# Ranking minibinder variants against a Tat pathway signal sequence domain protein

Our target is a Tat pathway signal sequence domain protein from Coriobacteriales: MGNLTRRNFVLGSLGVASMFGLAACGGNATTESQELSQEEMLEQAEELDLEAFHEMDSENEAKAKQEYDGKIFRCTAIIGDINPTYVRVGQVILGQFCNTLCVELSEDELASLSKEQEITVCGKFQYVQVESRLVDAFIVE

Our starting design is an 85-residue minibinder: QLNFPVPDYVPRKSNEVEILARAAREHEYTKAELERVLRYTERLRKKAKRMRSKVDDPDDKELLQELIDDTEALIELLEEKIAEA

A model of the two together, with the target as the first chain:
């Protein structure tokens, strides 16, 4: 009953099954050139310090974009708003949810979350002037 | 800049600022905790000012000005509380 999460992966066959995506002659050519496995993303991931990001962004948006946009990060944060296509995570200061980041996760992953719990995610940073996000993201573990 | 979701962003951030102000008035916090919120609020004010300078829509400018004013009020409250701590 492979119903639970994308973390419930089929071992061994993923490496071989990935070749099918390539061998399908790129009905979607961008798939082969840009997709990293979750393992590869975790290996590349830098630790994201939310407070440091927001501090840099407040001082120099161009620098913050240059330093963060497009990079892969791992982030441990508190779950806030859970929405149909993303979750807002952040830090708690004086009982208030601050230093936020949006994380795009699958429907099944989002359904598994509870507010105020800690989560670790990995994803690709997409700089957005109003509120940045992690895309292609997944729950670590 | 045009396609910013200012009408969704500002009410959410103003509500956060209002909740922080109420918390600071109603509860005791350490100096370190208050200083952390002060730094957060100062960054939010700076971001709101920068956004206001970049948007063209006068309604969006007005919303961002409200957020700026709210953050300035909270900064003043936090500085008072820090001085008392």
């Amino acid at each position: 009953m492979g119903n639970l999460t994308r973390r419930n992966f089929v071992l061994g066959s993923l490496g071989v099954a990935s070749m099918f995506g390539l061998a399908a002659c790129g009905g979607n050519a961008t798939t082969e050139s840009q997709e990293l496995s979750q393992e590869e993303m975790l290996e590349q991931a830098e630790e994201l310090d939310l407070e440091a990001f927001h501090e840099m962004d407040s001082e120099n948006e161009a620098k913050a974009k240059q330093e963060y946009d497009g990079k892969i990060f791992r982030c441990t944060a508190i779950i806030g708003d859970i929405n149909p296509t993303y979750v807002r995570v952040g830090q708690v200061i004086l009982g208030q949810f601050c230093n936020t980041l949006c994380v795009e996760l699958s429907e099944d992953e989002l359904a598994s979350l509870s507010k105020e719990q800690e989560i670790t995610v990995c994803g690709k940073f997409q700089y957005v002037q109003v509120e940045s996000r992690l895309v292609d993201a997944f729950i670590v573990e | 800049q045009l396609n910013f979701p200012v009408p969704d962003y500002v009410p959410r951030k103003s509500n956060e600022v209002e909740i922080l102000a109420r918390a600071a008035r109603e509860h005791e916090y350490t100096k370190a905790e208050l200083e952390r919120v002060l730094r957060y609020t100062e960054r939010l004010r700076k971001k709101a000012k920068r956004m206001r300078s970049k948007v063209d829509d006068p309604d969006d400018k007005e919303l961002l000005q409200e957020l700026i004013d709210d953050t300035e009020a909270l900064i003043e409250l936090l500085e008072e509380k820090i001085a008392e701590a």

Let's get to know the site. The target offers an acidic, mostly helical stretch from Glu51 to Glu61, a hydrophobic patch at Ile93 and Leu94 with Gln96 nearby, and a loop from Val128 to Glu131. The binder meets them with two helices, the loop between them and its N-terminal tail.

Every structure and binding change here comes from a computer model's view of the variant, not from measurement. We compare each trial with the baseline, the best design up to that point.

## Trial 1: Y29W

The edit is Y29W, and the predicted hold on the target is looser. The binder's Tyr29, between the helices, rests against the target's Leu94. Tryptophan may be too bulky here, but the variant cannot be placed reliably, so we have no contacts to confirm that. Tyrosine stays.

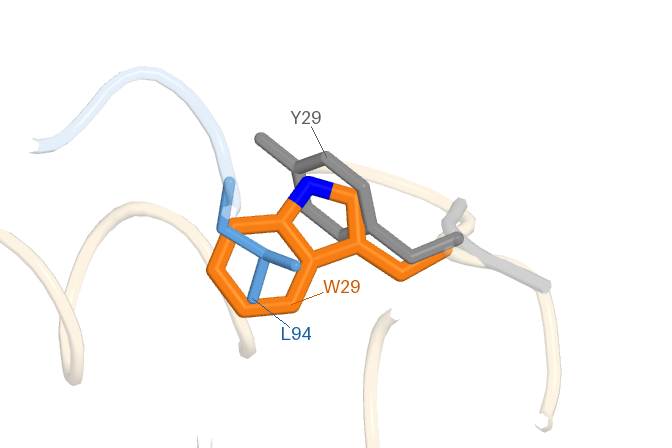
Y29W laid onto the earlier design's pose, with the old side chain gray, the new one orange and the target's Leu94 blue. Dashes in these pictures mark polar contacts in a single prediction; a bond that most other predictions lack is treated as absent in the text.

## Trial 2: V37A

Here's what V37A does: it raises predicted affinity. Val37, on the binder's second helix, touches the target's Ile93 and Leu94, while alanine reaches only Leu94. But the binder's Tyr40 now meets Ile93, and its Arg36 hydrogen-bonds to the backbone of the target's Val92, although its Pro5 leaves Val130. The smaller side chain probably lets its neighbors settle closer. V37A joins the baseline.

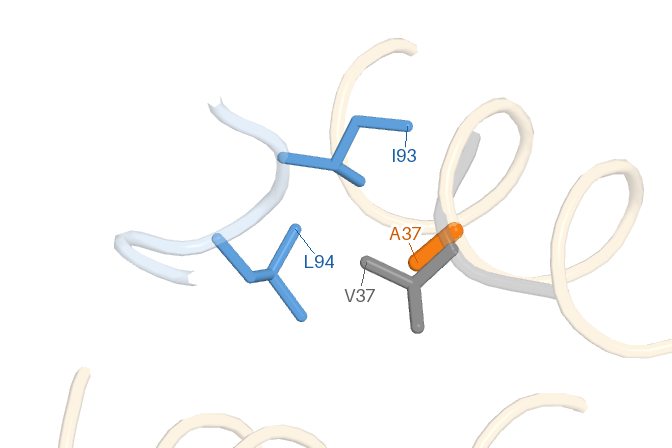
V37A beside the target's Ile93 and Leu94.

## Trial 3: L2F

We examine predicted binding for L2F, and the result is parity with the baseline. Leu2, in the binder's tail, has no lasting contact. Phenylalanine reaches the target's Gln129, as does the binder's Phe4, and Pro5 returns to the target's Val130. In this tail, the added contacts apparently bring little, and we keep leucine.

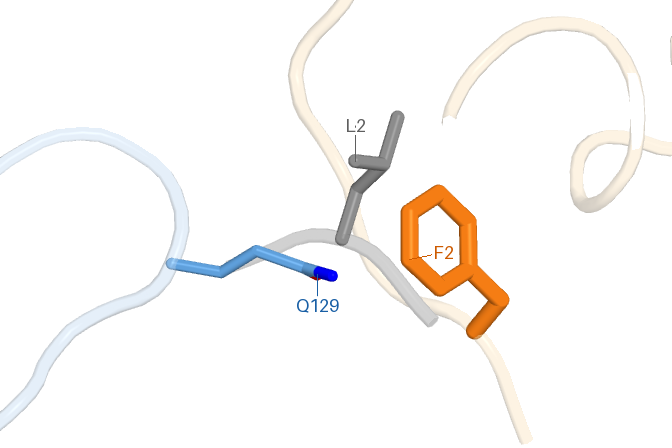
L2F near the target's Gln129, with the old binder laid onto the new pose.

## Trial 4: K13Y

The K13Y variant is predicted to bind about as tightly as the baseline. Lys13, on the binder's first helix, only grazes the target's Thr100, whereas tyrosine lies against Val130. Other binder residues already cover that valine, which may leave little to gain. The baseline stands.

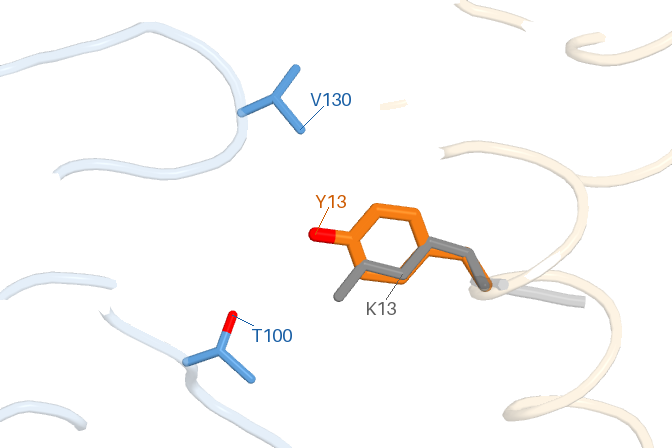
K13Y with the target's Thr100 and Val130.

## Trial 5: R36Y

The edit is R36Y, and the modelled grip loosens. The binder's Arg36 forms a salt bridge with the target's Glu51 and hydrogen-bonds to Gln91 and the Val92 backbone. Tyrosine preserves the packing against Glu51 and Ile93, but its polar contact is just a hydrogen bond to Glu51. Losing arginine's charge and reach likely outweighs a new contact between the binder's Leu20 and the target's Leu94. We keep arginine.

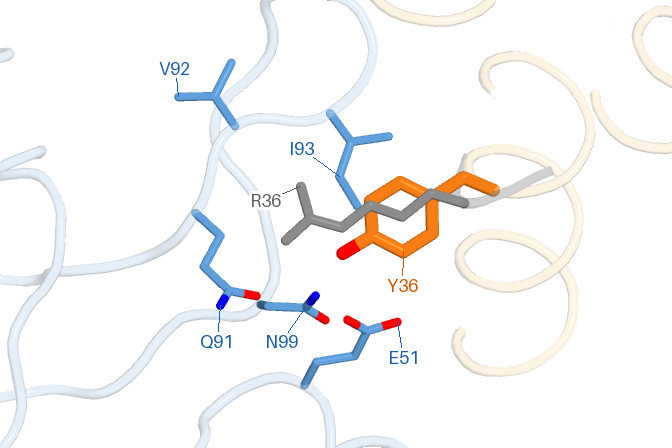
R36Y among the target's Glu51, Gln91, Val92, Ile93 and Asn99.

## Trial 6: R12Y

Here's what R12Y does: it leaves predicted affinity about unchanged. Arg12, on the binder's first helix, pairs with the target's Glu131 but also sits near the positive Arg88. Tyrosine makes no consistent contact. An attraction and a repulsion disappear together, and plausibly they cancel. Arg12 remains.

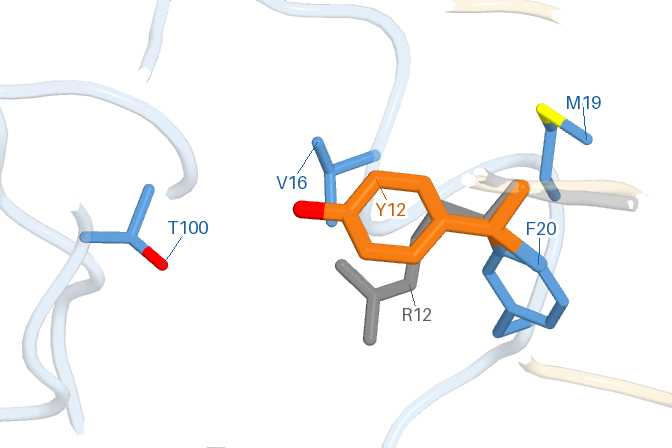
R12Y with the target's Val16, Met19, Phe20 and Thr100, the old binder laid onto the new pose.

## Trial 7: F4V+K54R

For F4V+K54R, computed binding shows a large gain over the baseline. In the binder's tail, Phe4 leans on the target's Val130, while Val4 meets Glu131. The binder's Asn3 now lies along the target's loop, bonding backbone to backbone with Gln129 and hydrogen-bonding to the Val130 backbone. On the second helix, Arg54 keeps the salt bridge that lysine makes with the target's Glu61.

There are costs: the binder's Tyr40 leaves Asn99, and its Lys47 gives up bonds to Asp57 and Gln129. A better-seated tail is a reasonable explanation, but we cannot credit either edit alone. Both go forward.

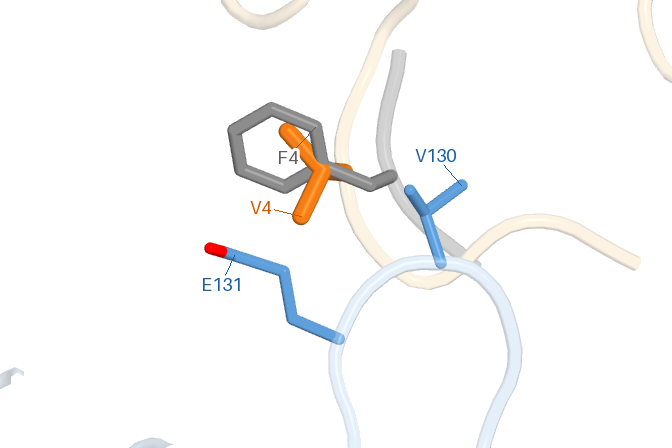
F4V beside the target's Val130 and Glu131.

## Trial 8: A24L+A37L

The A24L+A37L variant is expected to bind far less tightly than the baseline. The binder's Ala24 just brushes the target's Leu94, and leucine there finds no stable partner. Leu37 reaches Ile93 as well as Leu94, but the binder's Arg36 loses its packing on Glu51 and its bond to Gln91, and its Ile19 leaves Gln96. This fits the idea that bulk at position 37 displaces neighbors, though A24L may contribute. Neither edit is kept.

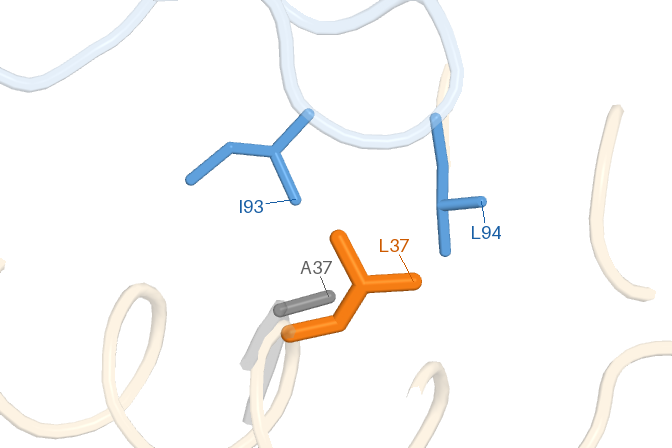
A37L against the target's Ile93 and Leu94.

## Trial 9: L2F

The edit is L2F, on the current baseline, and the predicted hold is tighter. The binder's Leu2 by now touches the target's Val130, and phenylalanine spans both Gln129 and Val130. Notice that the same edit is neutral in trial 3. With F4V+K54R in place, the tail seems positioned to make use of the broad ring. We carry L2F forward.

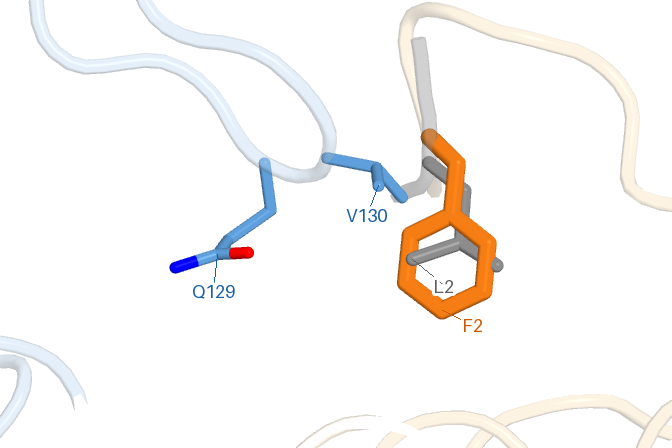
L2F with the target's Gln129 and Val130.

## Trial 10: E16M+Y40T

Here's what E16M+Y40T does: it sharply lowers predicted affinity. At binder position 16, methionine keeps glutamate's contact with the target's Gln96 and adds a hydrogen bond from its own backbone. The binder's Tyr40 covers Ile93, Cys98 and Asn99, but threonine misses Asn99. The pose shifts, and the tail's Asn3 loses its backbone pairing with the target's Gln129. The missing ring may be responsible, though the edits are not tested separately. We keep neither.

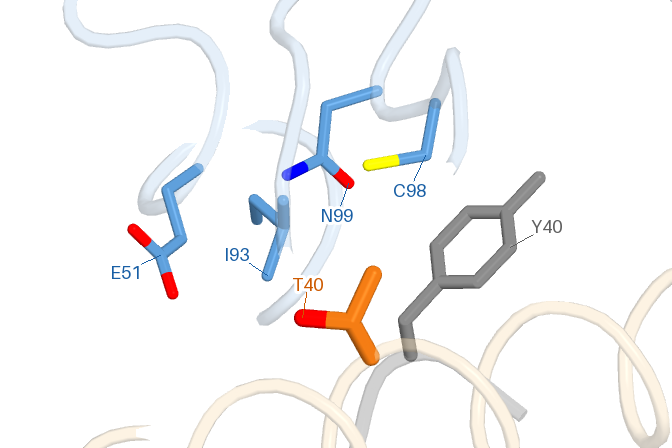
Y40T among the target's Glu51, Ile93, Cys98 and Asn99.

## Trial 11: Y29F

When we examine Y29F, predicted binding is level with the baseline. Either ring at binder position 29 sits against the target's Leu94, so the hydroxyl looks dispensable. Taken with the tryptophan result, this suggests a six-membered ring is a suitable size. Tyr29 stays.

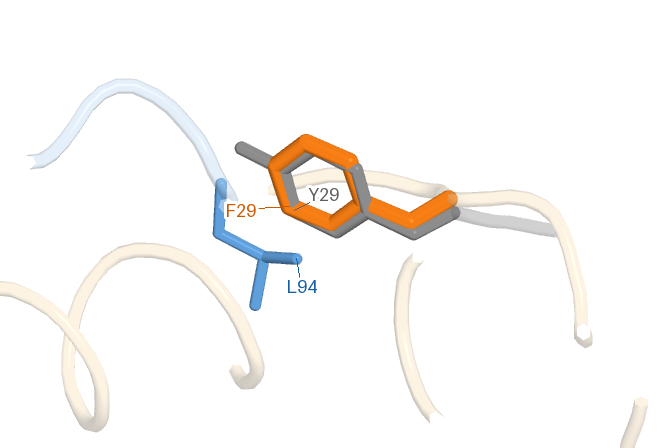
Y29F next to the target's Leu94.

## Trial 12: F2N+N3Y

The F2N+N3Y variant is predicted to bind much more weakly than the baseline. The binder's Asn2 touches the target's Val128 instead of covering Gln129 and Val130. Tyr3 merely skims Val130, without asparagine's hydrogen bonds to the loop's backbone, and the binder's Val4 comes off Glu131. The tail appears to lose its register, through either edit or both. The baseline is unchanged.

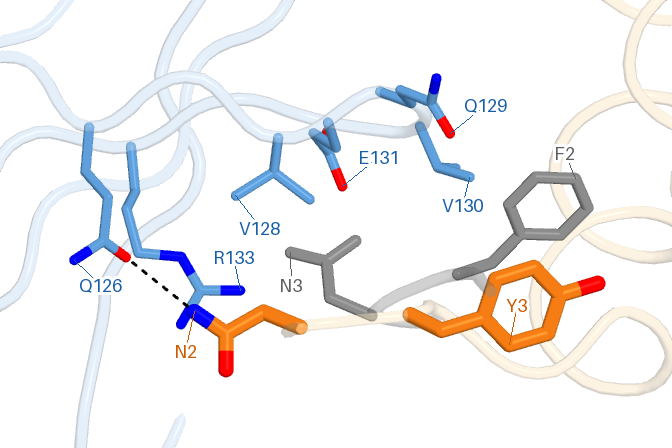
F2N+N3Y by the target's Gln126, Val128, Gln129, Val130, Glu131 and Arg133.

## Trial 13: L20Y

The edit is L20Y, and the computed hold is far looser. Leu20, on the binder's first helix, contacts the target's Gln96. Tyrosine adds Ile93 and Leu94, along with a hydrogen bond to the Ile93 backbone. But look at the binder's Arg36: it loses its packing on Glu51 and its bonds to Gln91 and Val92. The larger residue seems to gain contacts at the expense of more valuable ones. We keep leucine.

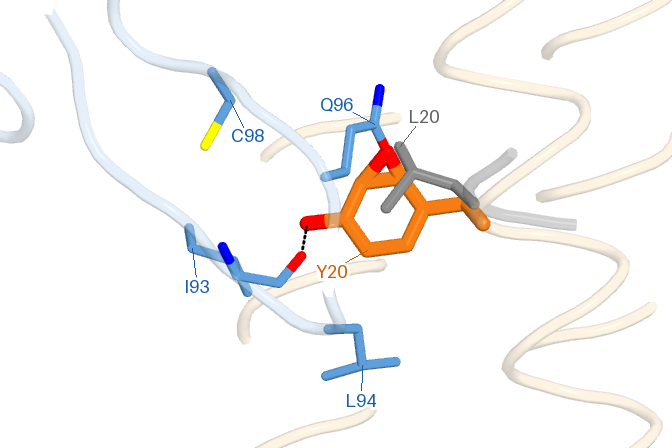
L20Y with the target's Ile93, Leu94, Gln96 and Cys98.

## Trial 14: R54D

Here's what R54D does: it greatly reduces predicted affinity. The binder's Arg54 forms a salt bridge with the target's Glu61. Aspartate puts a negative charge beside that glutamate, and a new hydrogen bond to Gln129 apparently cannot make up for turning attraction into repulsion. Arginine stays.

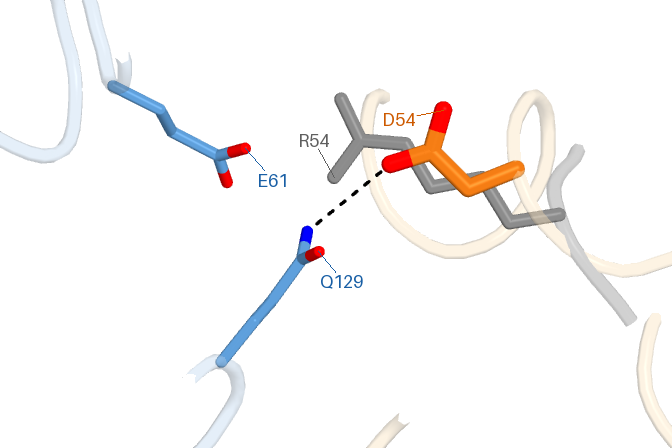
R54D with the target's Glu61 and Gln129.

## Trial 15: Q1G+Y40T

For Q1G+Y40T, modelled binding shows a large loss relative to the baseline. The binder's Gln1 hardly reaches the target's Gln129, and glycine has no regular contact. Thr40 retains only Cys98 from tyrosine's footprint. The binder's Arg43 gains a salt bridge with Glu51, but its Phe2, Ile19 and Arg36 all lose contacts. Both variants containing Y40T fare badly, which points to the ring without isolating it. Neither edit goes forward.

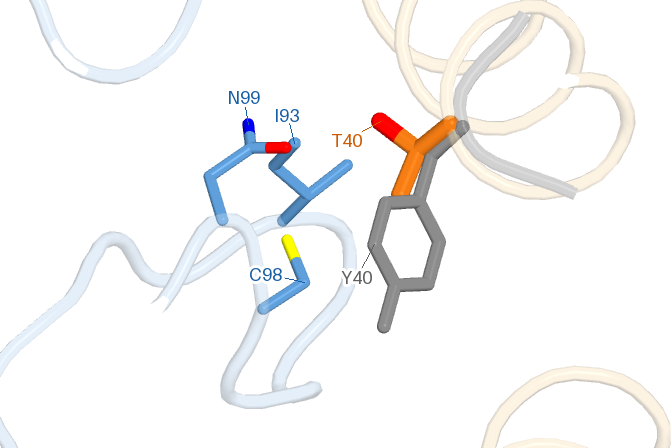
Y40T beside the target's Ile93, Cys98 and Asn99.

## Trial 16: R12W

The R12W variant is expected to bind about as well as the baseline. Tryptophan at binder position 12 lies against the target's Arg88 and Glu131, replacing arginine's mixed charge interactions with packing. The binder's Lys46 gains Ser58, while its Val4 loses Glu131. As with tyrosine here, the exchange seems even, and we retain Arg12.

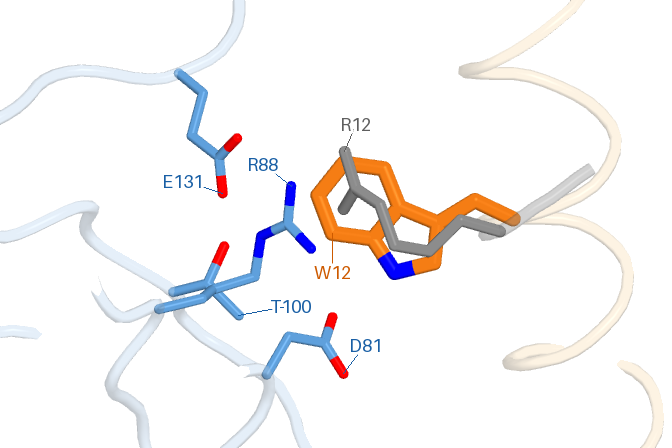
R12W among the target's Asp81, Arg88, Thr100 and Glu131.

## What this target wants

The best design in the series is the trial 9 variant: QFNVPVPDYVPRKSNEVEILARAAREHEYTKAELERALRYTERLRKKAKRMRSRVDDPDDKELLQELIDDTEALIELLEEKIAEA

It carries L2F+F4V+V37A+K54R, ranks far above the start in predicted binding, and has a confidently modelled interface.

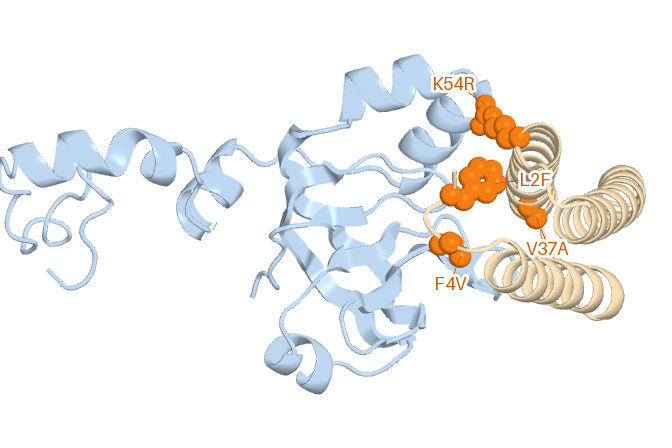
The final complex, with the target pale blue, the binder pale orange and the side chains that differ from the start as orange spheres.

So what do the predictions favor? Along the target's Val128 to Glu131 loop, they favor a binder tail with Phe2 and Val4 packing on either side of Asn3, which hydrogen-bonds to the target's backbone. The ring at position 2 helps only once F4V+K54R is present.

Around the target's Ile93, Leu94 and Gln96, they favor carefully sized binder side chains: alanine at 37, leucine at 20, tyrosine or phenylalanine at 29, and probably tyrosine's ring at 40. Facing the acidic stretch, they favor positive charge, with the binder's Arg36 at Glu51 and its Arg54 at Glu61. The binder's Arg43, Lys46 and Arg50 also line that stretch, though no trial tests them. Positions 12 and 13 tolerate the aromatic residues tried, without benefit.

The predictions argue against an acid at binder position 54, against replacing Phe2 and Asn3 together, and against extra bulk at 20, 29 or 37. A larger side chain can touch more of this target and still lower predicted affinity, particularly when the binder's Arg36 loses its hydrogen bonds in the exchange.